The target is an HTH domain-containing protein from Campylobacter.

Target sequence: MIKLYDELMKNRQLTKSTQLVFYVLNDFYKSSKNTNKHGEKVCRIKSKDIQALLNISQQTVVRAMKALSKAGYIEVSHGYLHVYEIKVLKVFK

Starting binder sequence: HEEEEEEEESREERMIRHALRVLSFLAKMLRFRLEEEAEKKKKKKEKREALERAIRRVISAIRRLRRRAKGKRSPSEVLKEVRAIISEFLKALQ

Predicted complex (target, then binder):
């Protein structure tokens, strides 16, 4: 719980907006009951909802998703029609 | 979505809950920045005090918005206020 977010905040390769995007993704992921075709837990979230929640542009969301995926925080399966399917890879108890 | 028992909680109300958690995390980000500034040599009292004021403002906003969300039936107004607060402090945090 606290260690994940402490690690996130210390990661200087991530902008502050990218850190907030991950927080949003993980907050949705924790309550998600959705699974992908392999039975793995995922959350499905619209880019528009992230944009509205954080008051950031679509381009900022795209950049954040790329940065989070590259850093190993998430796995993005779908981006079609601005709906993301997210598996969170860095989860603490 | 299999949330039939939670149809009382609209999509906007769920978004407000997420938004309040984001504000709480923003407060944590501000505290982390305050700790970083406190550990630097020649810390500026002015910058430290500005961060402390920002933290208090965010916490006060969280309390106020929780009360409005419970008593008020206008979720879109609450979301607009949350978005403005996030935007203001995200810019300041950069």

All structures and outcomes here are computed predictions, with no experimental measurements behind them.

## Design 1

Problem: The binder's Glu77, in helix 3, has no steady contact with the target. Does E77P strengthen or weaken the complex?

Solution: It is predicted to weaken it, and no reliable binding arrangement emerges. Proline lacks a backbone NH and probably disturbs the helix. The starting binder remains the running best.

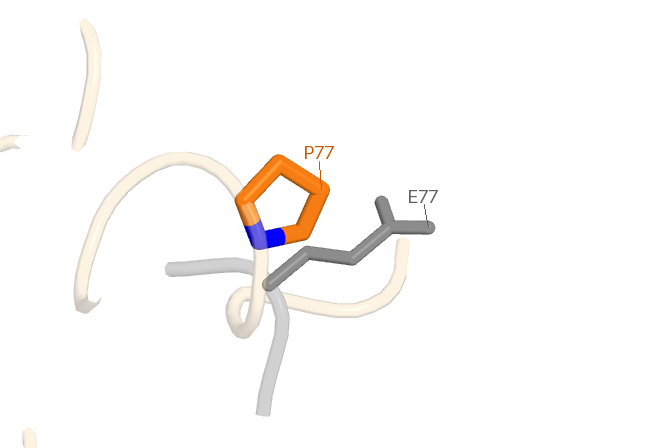
E77P, with no target residue near enough to draw; close-ups show old side chains gray, new ones orange and target residues blue. Throughout, dashed lines are the polar contacts of just the one model drawn; some don't hold up in repeat predictions, and the text doesn't count them.

## Design 2

Problem: Val22, in binder helix 1, rests against target Tyr23. What happens to affinity when V22M is introduced?

Solution: Predicted affinity falls, and the edit is dropped. The binder's placement becomes uncertain, perhaps because methionine is too long for this site.

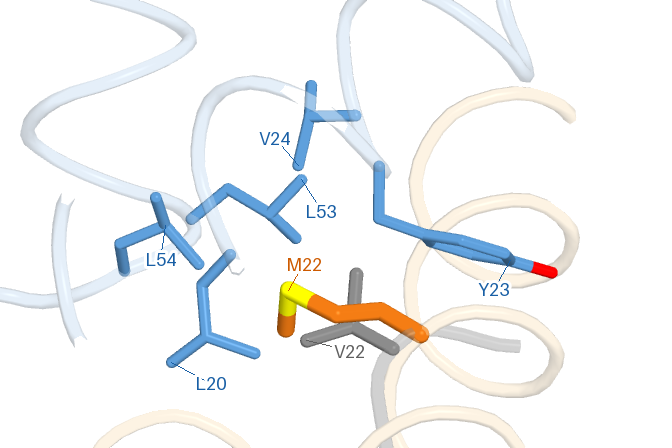
V22M among target Leu20, Tyr23, Val24, Leu53 and Leu54.

## Design 3

Problem: Binder Leu90, in helix 3, touches target Lys16, Ser17 and Leu20, while the terminal Gln94 grazes Lys16. How does L90A/Q94S affect recognition?

Solution: Modelled recognition suffers, so neither edit stays. No dependable complex emerges. Losing leucine's nonpolar bulk is the likelier cause, though the edits are not separated.

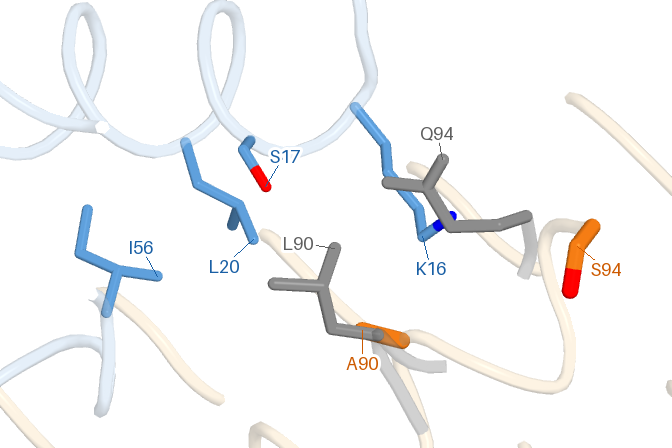
L90A/Q94S near target Lys16, Ser17, Leu20 and Ile56.

## Design 4

Problem: In binder helix 1, His18 hydrogen-bonds to target Asp27 and touches Phe28, while Arg21 forms a salt bridge with Asp27 and touches Tyr23. Binder Arg83, in helix 3, hydrogen-bonds to the backbone of target Ala52. Does H18E/R21D/R83E lose or gain affinity?

Solution: It is predicted to lose affinity and is set aside. Its binding position is unresolved, but two new carboxylates would plausibly repel target Asp27.

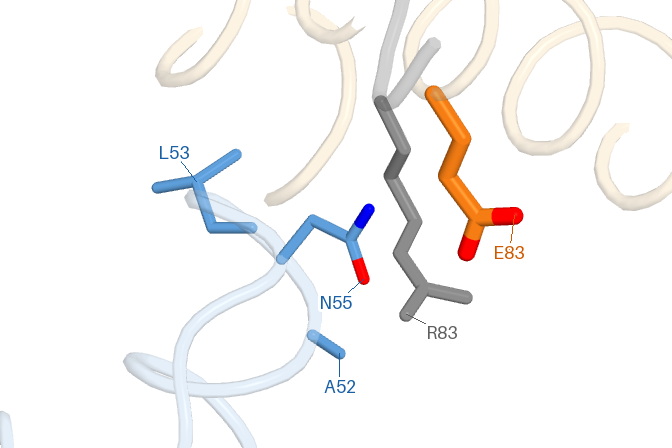
R83E near target Ala52, Leu53 and Asn55, with the variant laid onto the earlier design's pose.

## Design 5

Problem: Binder Val22 lies against target Tyr23. What is the net effect of V22R on binding?

Solution: A predicted net loss, so valine stays. The binder finds no convincing placement; a long, charged side chain probably fits poorly in these largely nonpolar surroundings.

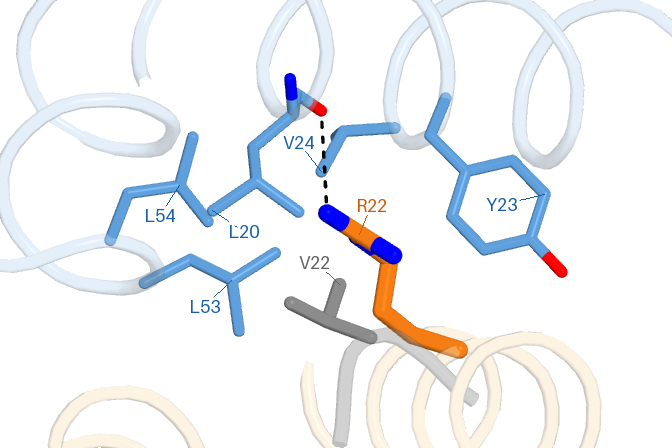
V22R among target Leu20, Tyr23, Val24, Leu53 and Leu54.

## Design 6

Problem: Binder His18 meets target Asp27 and Phe28, binder Lys28 brushes target Met9, and binder Leu79 has no steady partner. Does H18R/K28A/L79F strengthen or weaken the complex?

Solution: Neither, by prediction, and the running best stands. Arg18 forms a salt bridge with target Asp27, keeps Phe28 and reaches Leu53. Binder Phe79 also touches Leu53, and Ala28 stays marginal. The added contacts bring no evident benefit, though opposing effects could cancel.

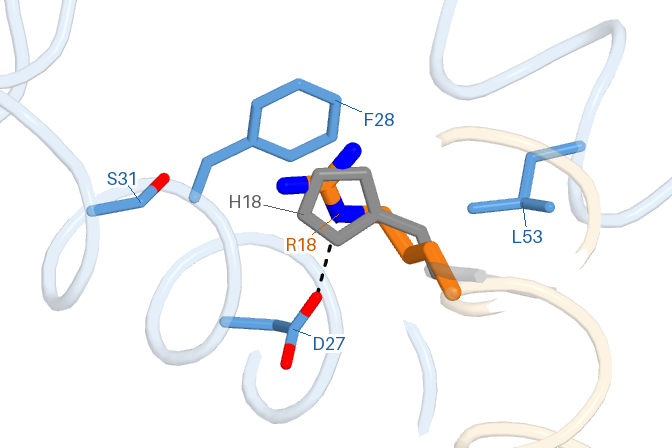
H18R beside target Asp27, Phe28, Ser31 and Leu53.

## Design 7

Problem: Binder Arg21 engages target Tyr23 and Asp27, and binder Arg83 bonds to the backbone of target Ala52. What happens to affinity with R21V/R83K?

Solution: Computed affinity falls, and both arginines stay. No trustworthy arrangement emerges. Valine cannot form a salt bridge, and the shorter lysine may miss the backbone; either could matter.

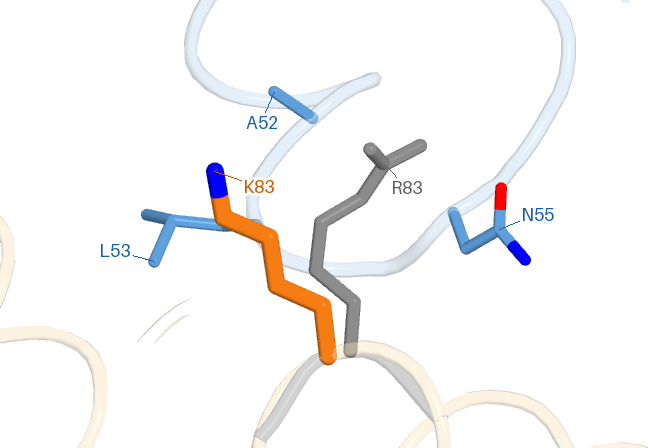
R83K near target Ala52, Leu53 and Asn55.

## Design 8

Problem: Binder His18 contacts target Asp27 and Phe28, while Arg33 in binder helix 1 and Ala69 in helix 2 lack steady partners. What does H18R/R33E/A69V do to recognition?

Solution: Predicted recognition improves, making this the running best. Arg18 pairs with target Asp27 and touches Phe28 and Leu53, Glu33 forms a salt bridge with target Lys16, and Val69 stays unengaged. Binder Val22 gains target Leu20, while binder Met29 loses target Gln19. Since H18R accompanies no gain in design 6, the charge reversal near Lys16 is an appealing explanation, but it is not isolated.

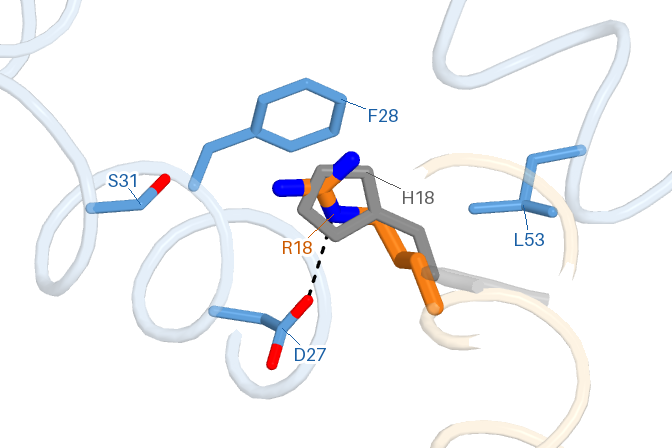
H18R with target Asp27, Phe28, Ser31 and Leu53.

## Design 9

Problem: Phe25, in binder helix 1, nestles among target Tyr5, Met9, Leu20 and Tyr23. Binder Arg21 pairs with target Asp27, and binder Val82 makes no steady contact. Does R21Q/F25K/V82A lose or gain affinity against the running best?

Solution: It loses a great deal of predicted affinity and is discarded. The complex cannot be modelled reliably. Putting a charge in a hydrophobic patch while removing a salt bridge is probably costly.

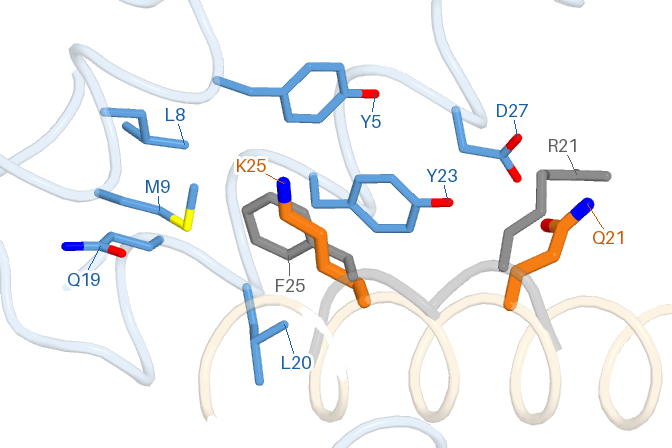
F25K and R21Q with target Tyr5, Met9, Leu20, Tyr23 and Asp27.

## Design 10

Problem: Binder Arg21 lies along target Tyr23 and pairs with Asp27. What is the net effect of R21H?

Solution: A net loss in predicted binding, so arginine stays. His21 keeps Tyr23 but offers Asp27 only a hydrogen bond. Binder Arg18 gains a hydrogen bond to target Ser31 and loses its packing against Asp27 and Leu53. Arginine's charge and reach seem to matter at position 21.

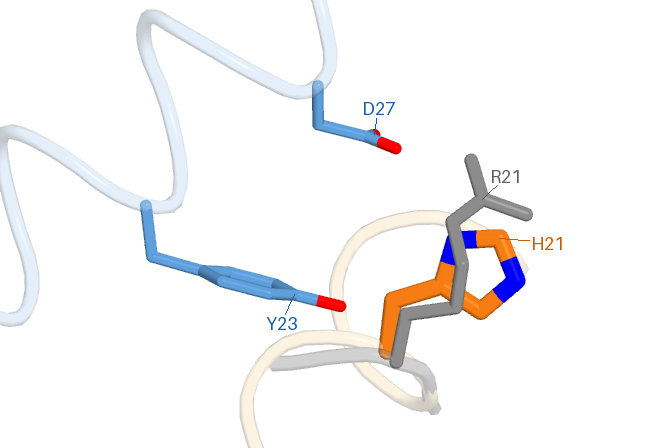
R21H beside target Tyr23 and Asp27.

## Design 11

Problem: Binder Arg21 and Glu33 form salt bridges with target Asp27 and Lys16, respectively. Does R21M/E33R strengthen or weaken the complex?

Solution: It greatly weakens the predicted complex and is dropped. No clear binding mode remains, plausibly because neither salt bridge can form and Arg33 brings a like charge near target Lys16.

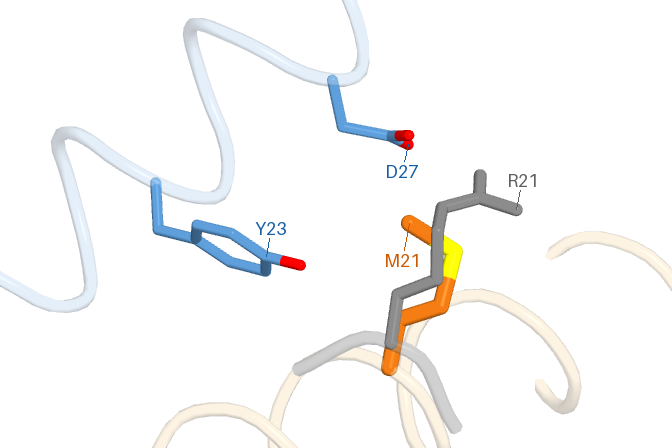
R21M beside target Tyr23 and Asp27.

## Design 12

Problem: Binder Phe25 touches target Tyr5, Met9, Leu20 and Tyr23. In binder helix 3, Ile86 meets target Leu54, and Leu90 meets Lys16, Ser17 and Leu20. How does F25M/I86V/L90F affect recognition?

Solution: Recognition is predicted to suffer, and the running best stands. Met25 misses Met9, Phe90 misses Leu20, and Val86 keeps Leu54. Binder Val22 trades target Tyr23 for Leu53, and binder Ser87 leaves target Asn55. All three replacements are hydrophobic, which suggests that shape matters too.

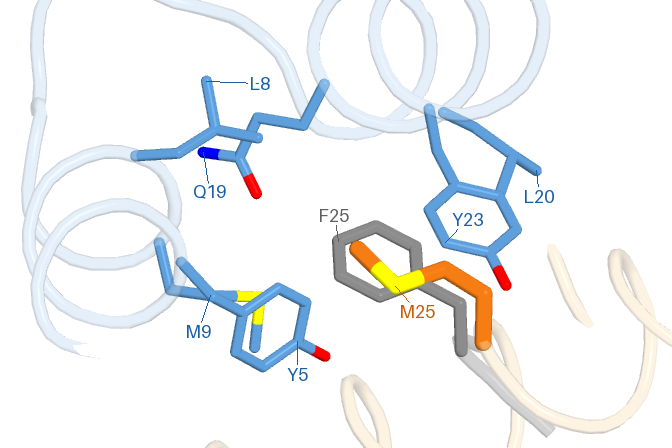
F25M among target Tyr5, Met9, Leu20 and Tyr23.

## Design 13

Problem: Arg11, in binder helix 1, pairs with target Asp49 in the starting complex but has no steady partner in the running best. What happens to affinity with R11W?

Solution: Predicted affinity rises sharply, giving a new running best. Trp11 lies against target Phe28 and Asp49, where its broad ring probably covers exposed surface. Binder Leu26 also gains target Leu20, and binder Ser87 hydrogen-bonds to target Asn55.

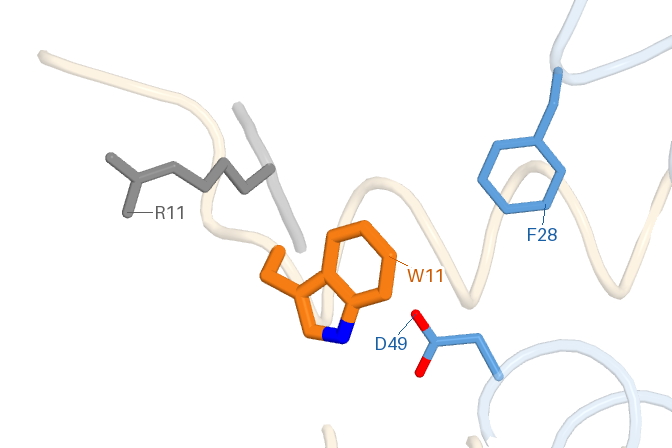
R11W beside target Phe28 and Asp49.

## Design 14

Problem: In binder helix 1, Ala19 grazes target Leu53, and the binder's own Leu20 has no steady target contact. Does A19G/L20I lose or gain affinity?

Solution: It gains predicted affinity and becomes the running best. Gly19 still only skims Leu53, and Ile20 remains unengaged, so the contacts do not explain the gain.

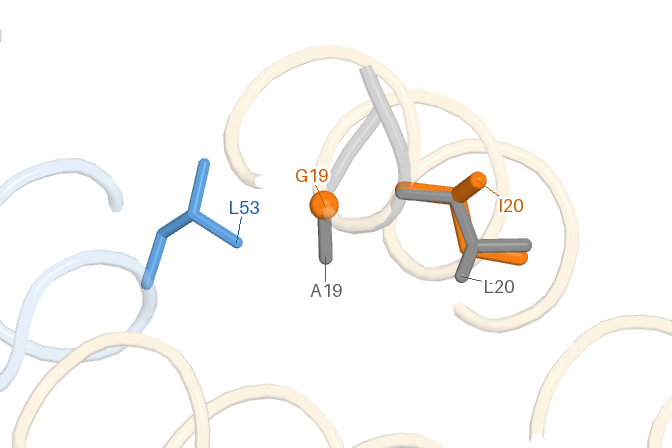
A19G/L20I with target Leu53.

## Design 15

Problem: Binder Val22 touches target Leu20 and Tyr23; binder Glu7, in a loop, and Ala84, in helix 3, lack steady partners. What is the net effect of E7A/V22A/A84R?

Solution: A large predicted loss in binding, so none is kept. Ala22 loses Leu20, binder Arg18 exchanges target Leu53 for a hydrogen bond to Ser31, and Ala7 and Arg84 stay unengaged. An underfilled site at position 22 is a plausible cause, though not isolated.

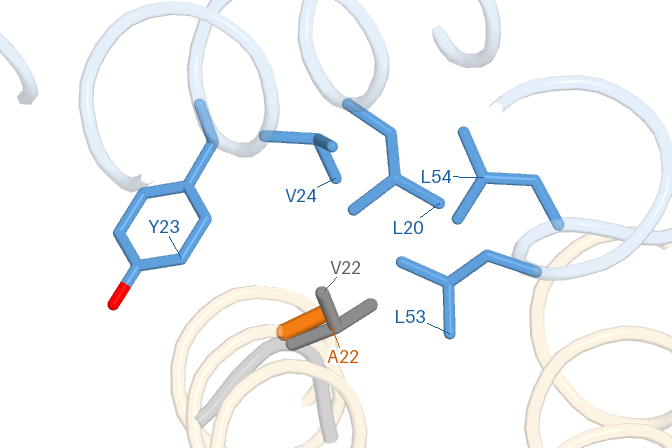
V22A among target Leu20, Tyr23, Val24, Leu53 and Leu54.

## Design 16

Problem: Binder Glu77 still has no steady target partner. Does E77P strengthen or weaken the current complex?

Solution: It is predicted to weaken it greatly, and glutamate stays. The contacts are unchanged and offer no explanation; as in design 1, proline probably destabilises helix 3.

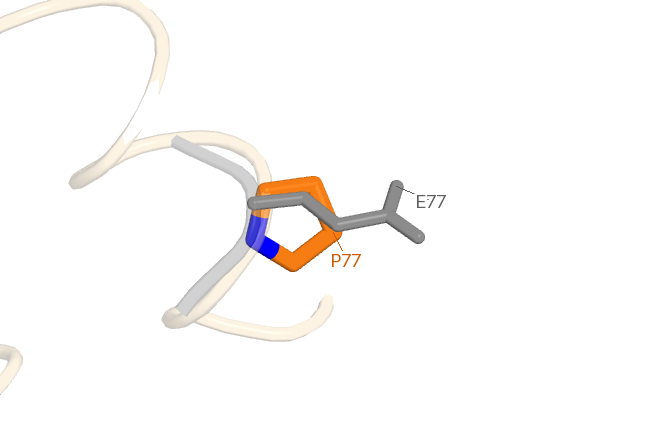
E77P, with no target residue near enough to draw.

## Design 17

Problem: In binder helix 1, Met29 touches target Met9, Lys16 and Gln19, and Glu36 forms a salt bridge with target Arg12. What happens to affinity with M29F/E36F?

Solution: Computed affinity falls steeply, and both edits are dropped. Phe29 keeps the same neighbours, but Phe36 only brushes Arg12, and binder Phe25 loses target Met9. The missing charge pair, crowding by the ring at 29, or both may be responsible.

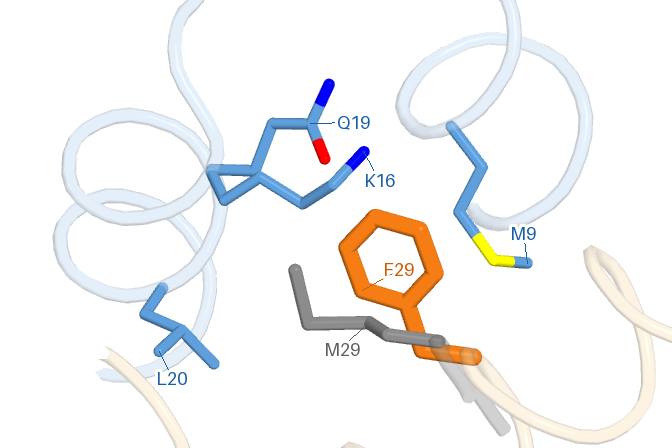
M29F among target Met9, Lys16, Gln19 and Leu20.

## Design 18

Problem: Binder Arg18 pairs with target Asp27 and touches Phe28 and Leu53, while binder Glu33 pairs with target Lys16. How does R18D/E33K affect recognition?

Solution: Modelled recognition suffers badly, and the running best stands. The binder has no well-defined placement, probably because both attractions become repulsions.

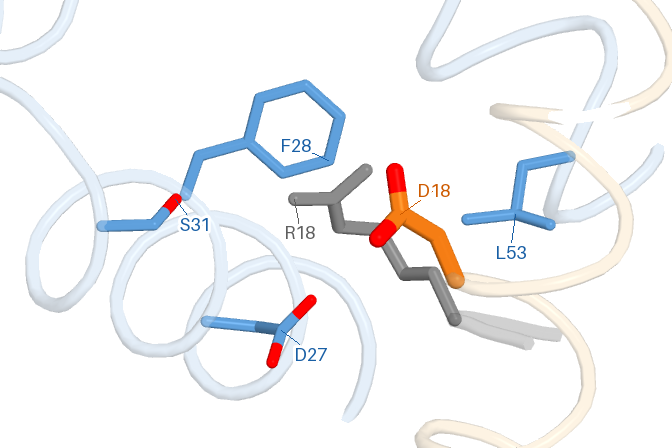
R18D beside target Asp27, Phe28, Ser31 and Leu53.

## Design 19

Problem: Binder Arg18 and Arg21 both pair with target Asp27, and binder Gly19 skims target Leu53. Does R18H/G19A/R21H lose or gain affinity?

Solution: It loses much predicted affinity and is not kept. Both histidines make hydrogen bonds to Asp27 in place of salt bridges, and Ala19 stays marginal. Binder Met15 gains target Asp49, while binder Glu33 loses packing against target Lys16. Weaker charge pairing would fit design 10, though G19A may contribute.

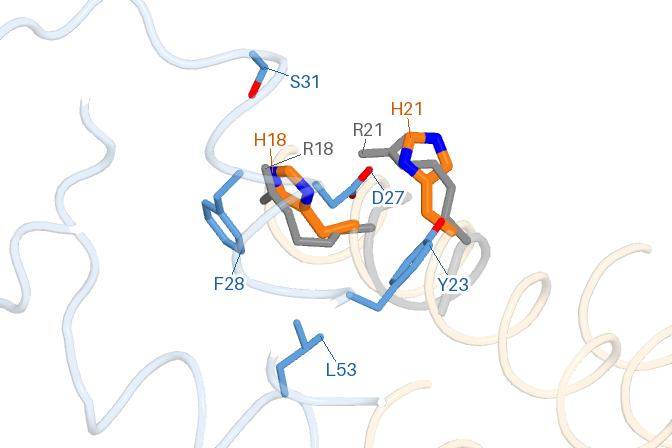
R18H and R21H with target Tyr23, Asp27, Phe28, Ser31 and Leu53.

## What this target wants

The overall best is design 14, which carries R11W/H18R/A19G/L20I/R33E/A69V and is predicted to bind far better than the start, with a confidently modelled interface.

Final binder sequence: HEEEEEEEESWEERMIRRGIRVLSFLAKMLRFELEEEAEKKKKKKEKREALERAIRRVISAIRRLRRRVKGKRSPSEVLKEVRAIISEFLKALQ

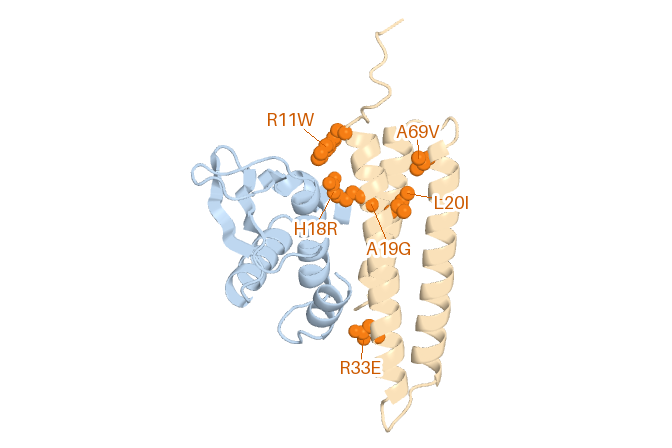
The final complex, with the target pale blue, the binder pale orange and side chains that differ from the start as orange spheres.

The predictions favor complementary charges along binder helix 1: arginines at 18 and 21 for target Asp27, and glutamates at 33 and 36 for target Lys16 and Arg12. Between them, they favor a compact Val22, an aromatic Phe25 and nonpolar Leu26 and Met29 over the target patch around Met9, Leu20 and Tyr23. In binder helix 3, Arg83, Ile86 and Ser87 cover target Ala52 to Asn55, while Leu90 meets target Lys16 and Leu20.

Tryptophan at binder position 11 gives a large predicted gain by itself, although its contacts are not among the steady ones in the final complex. Gly19 and Ile20 are favored as a pair, for unclear reasons.

The predictions disfavor like charges facing target Asp27 or Lys16, replacing binder Arg21, longer or shorter side chains at 22, charges within the hydrophobic patch, and proline in helix 3, even away from the interface.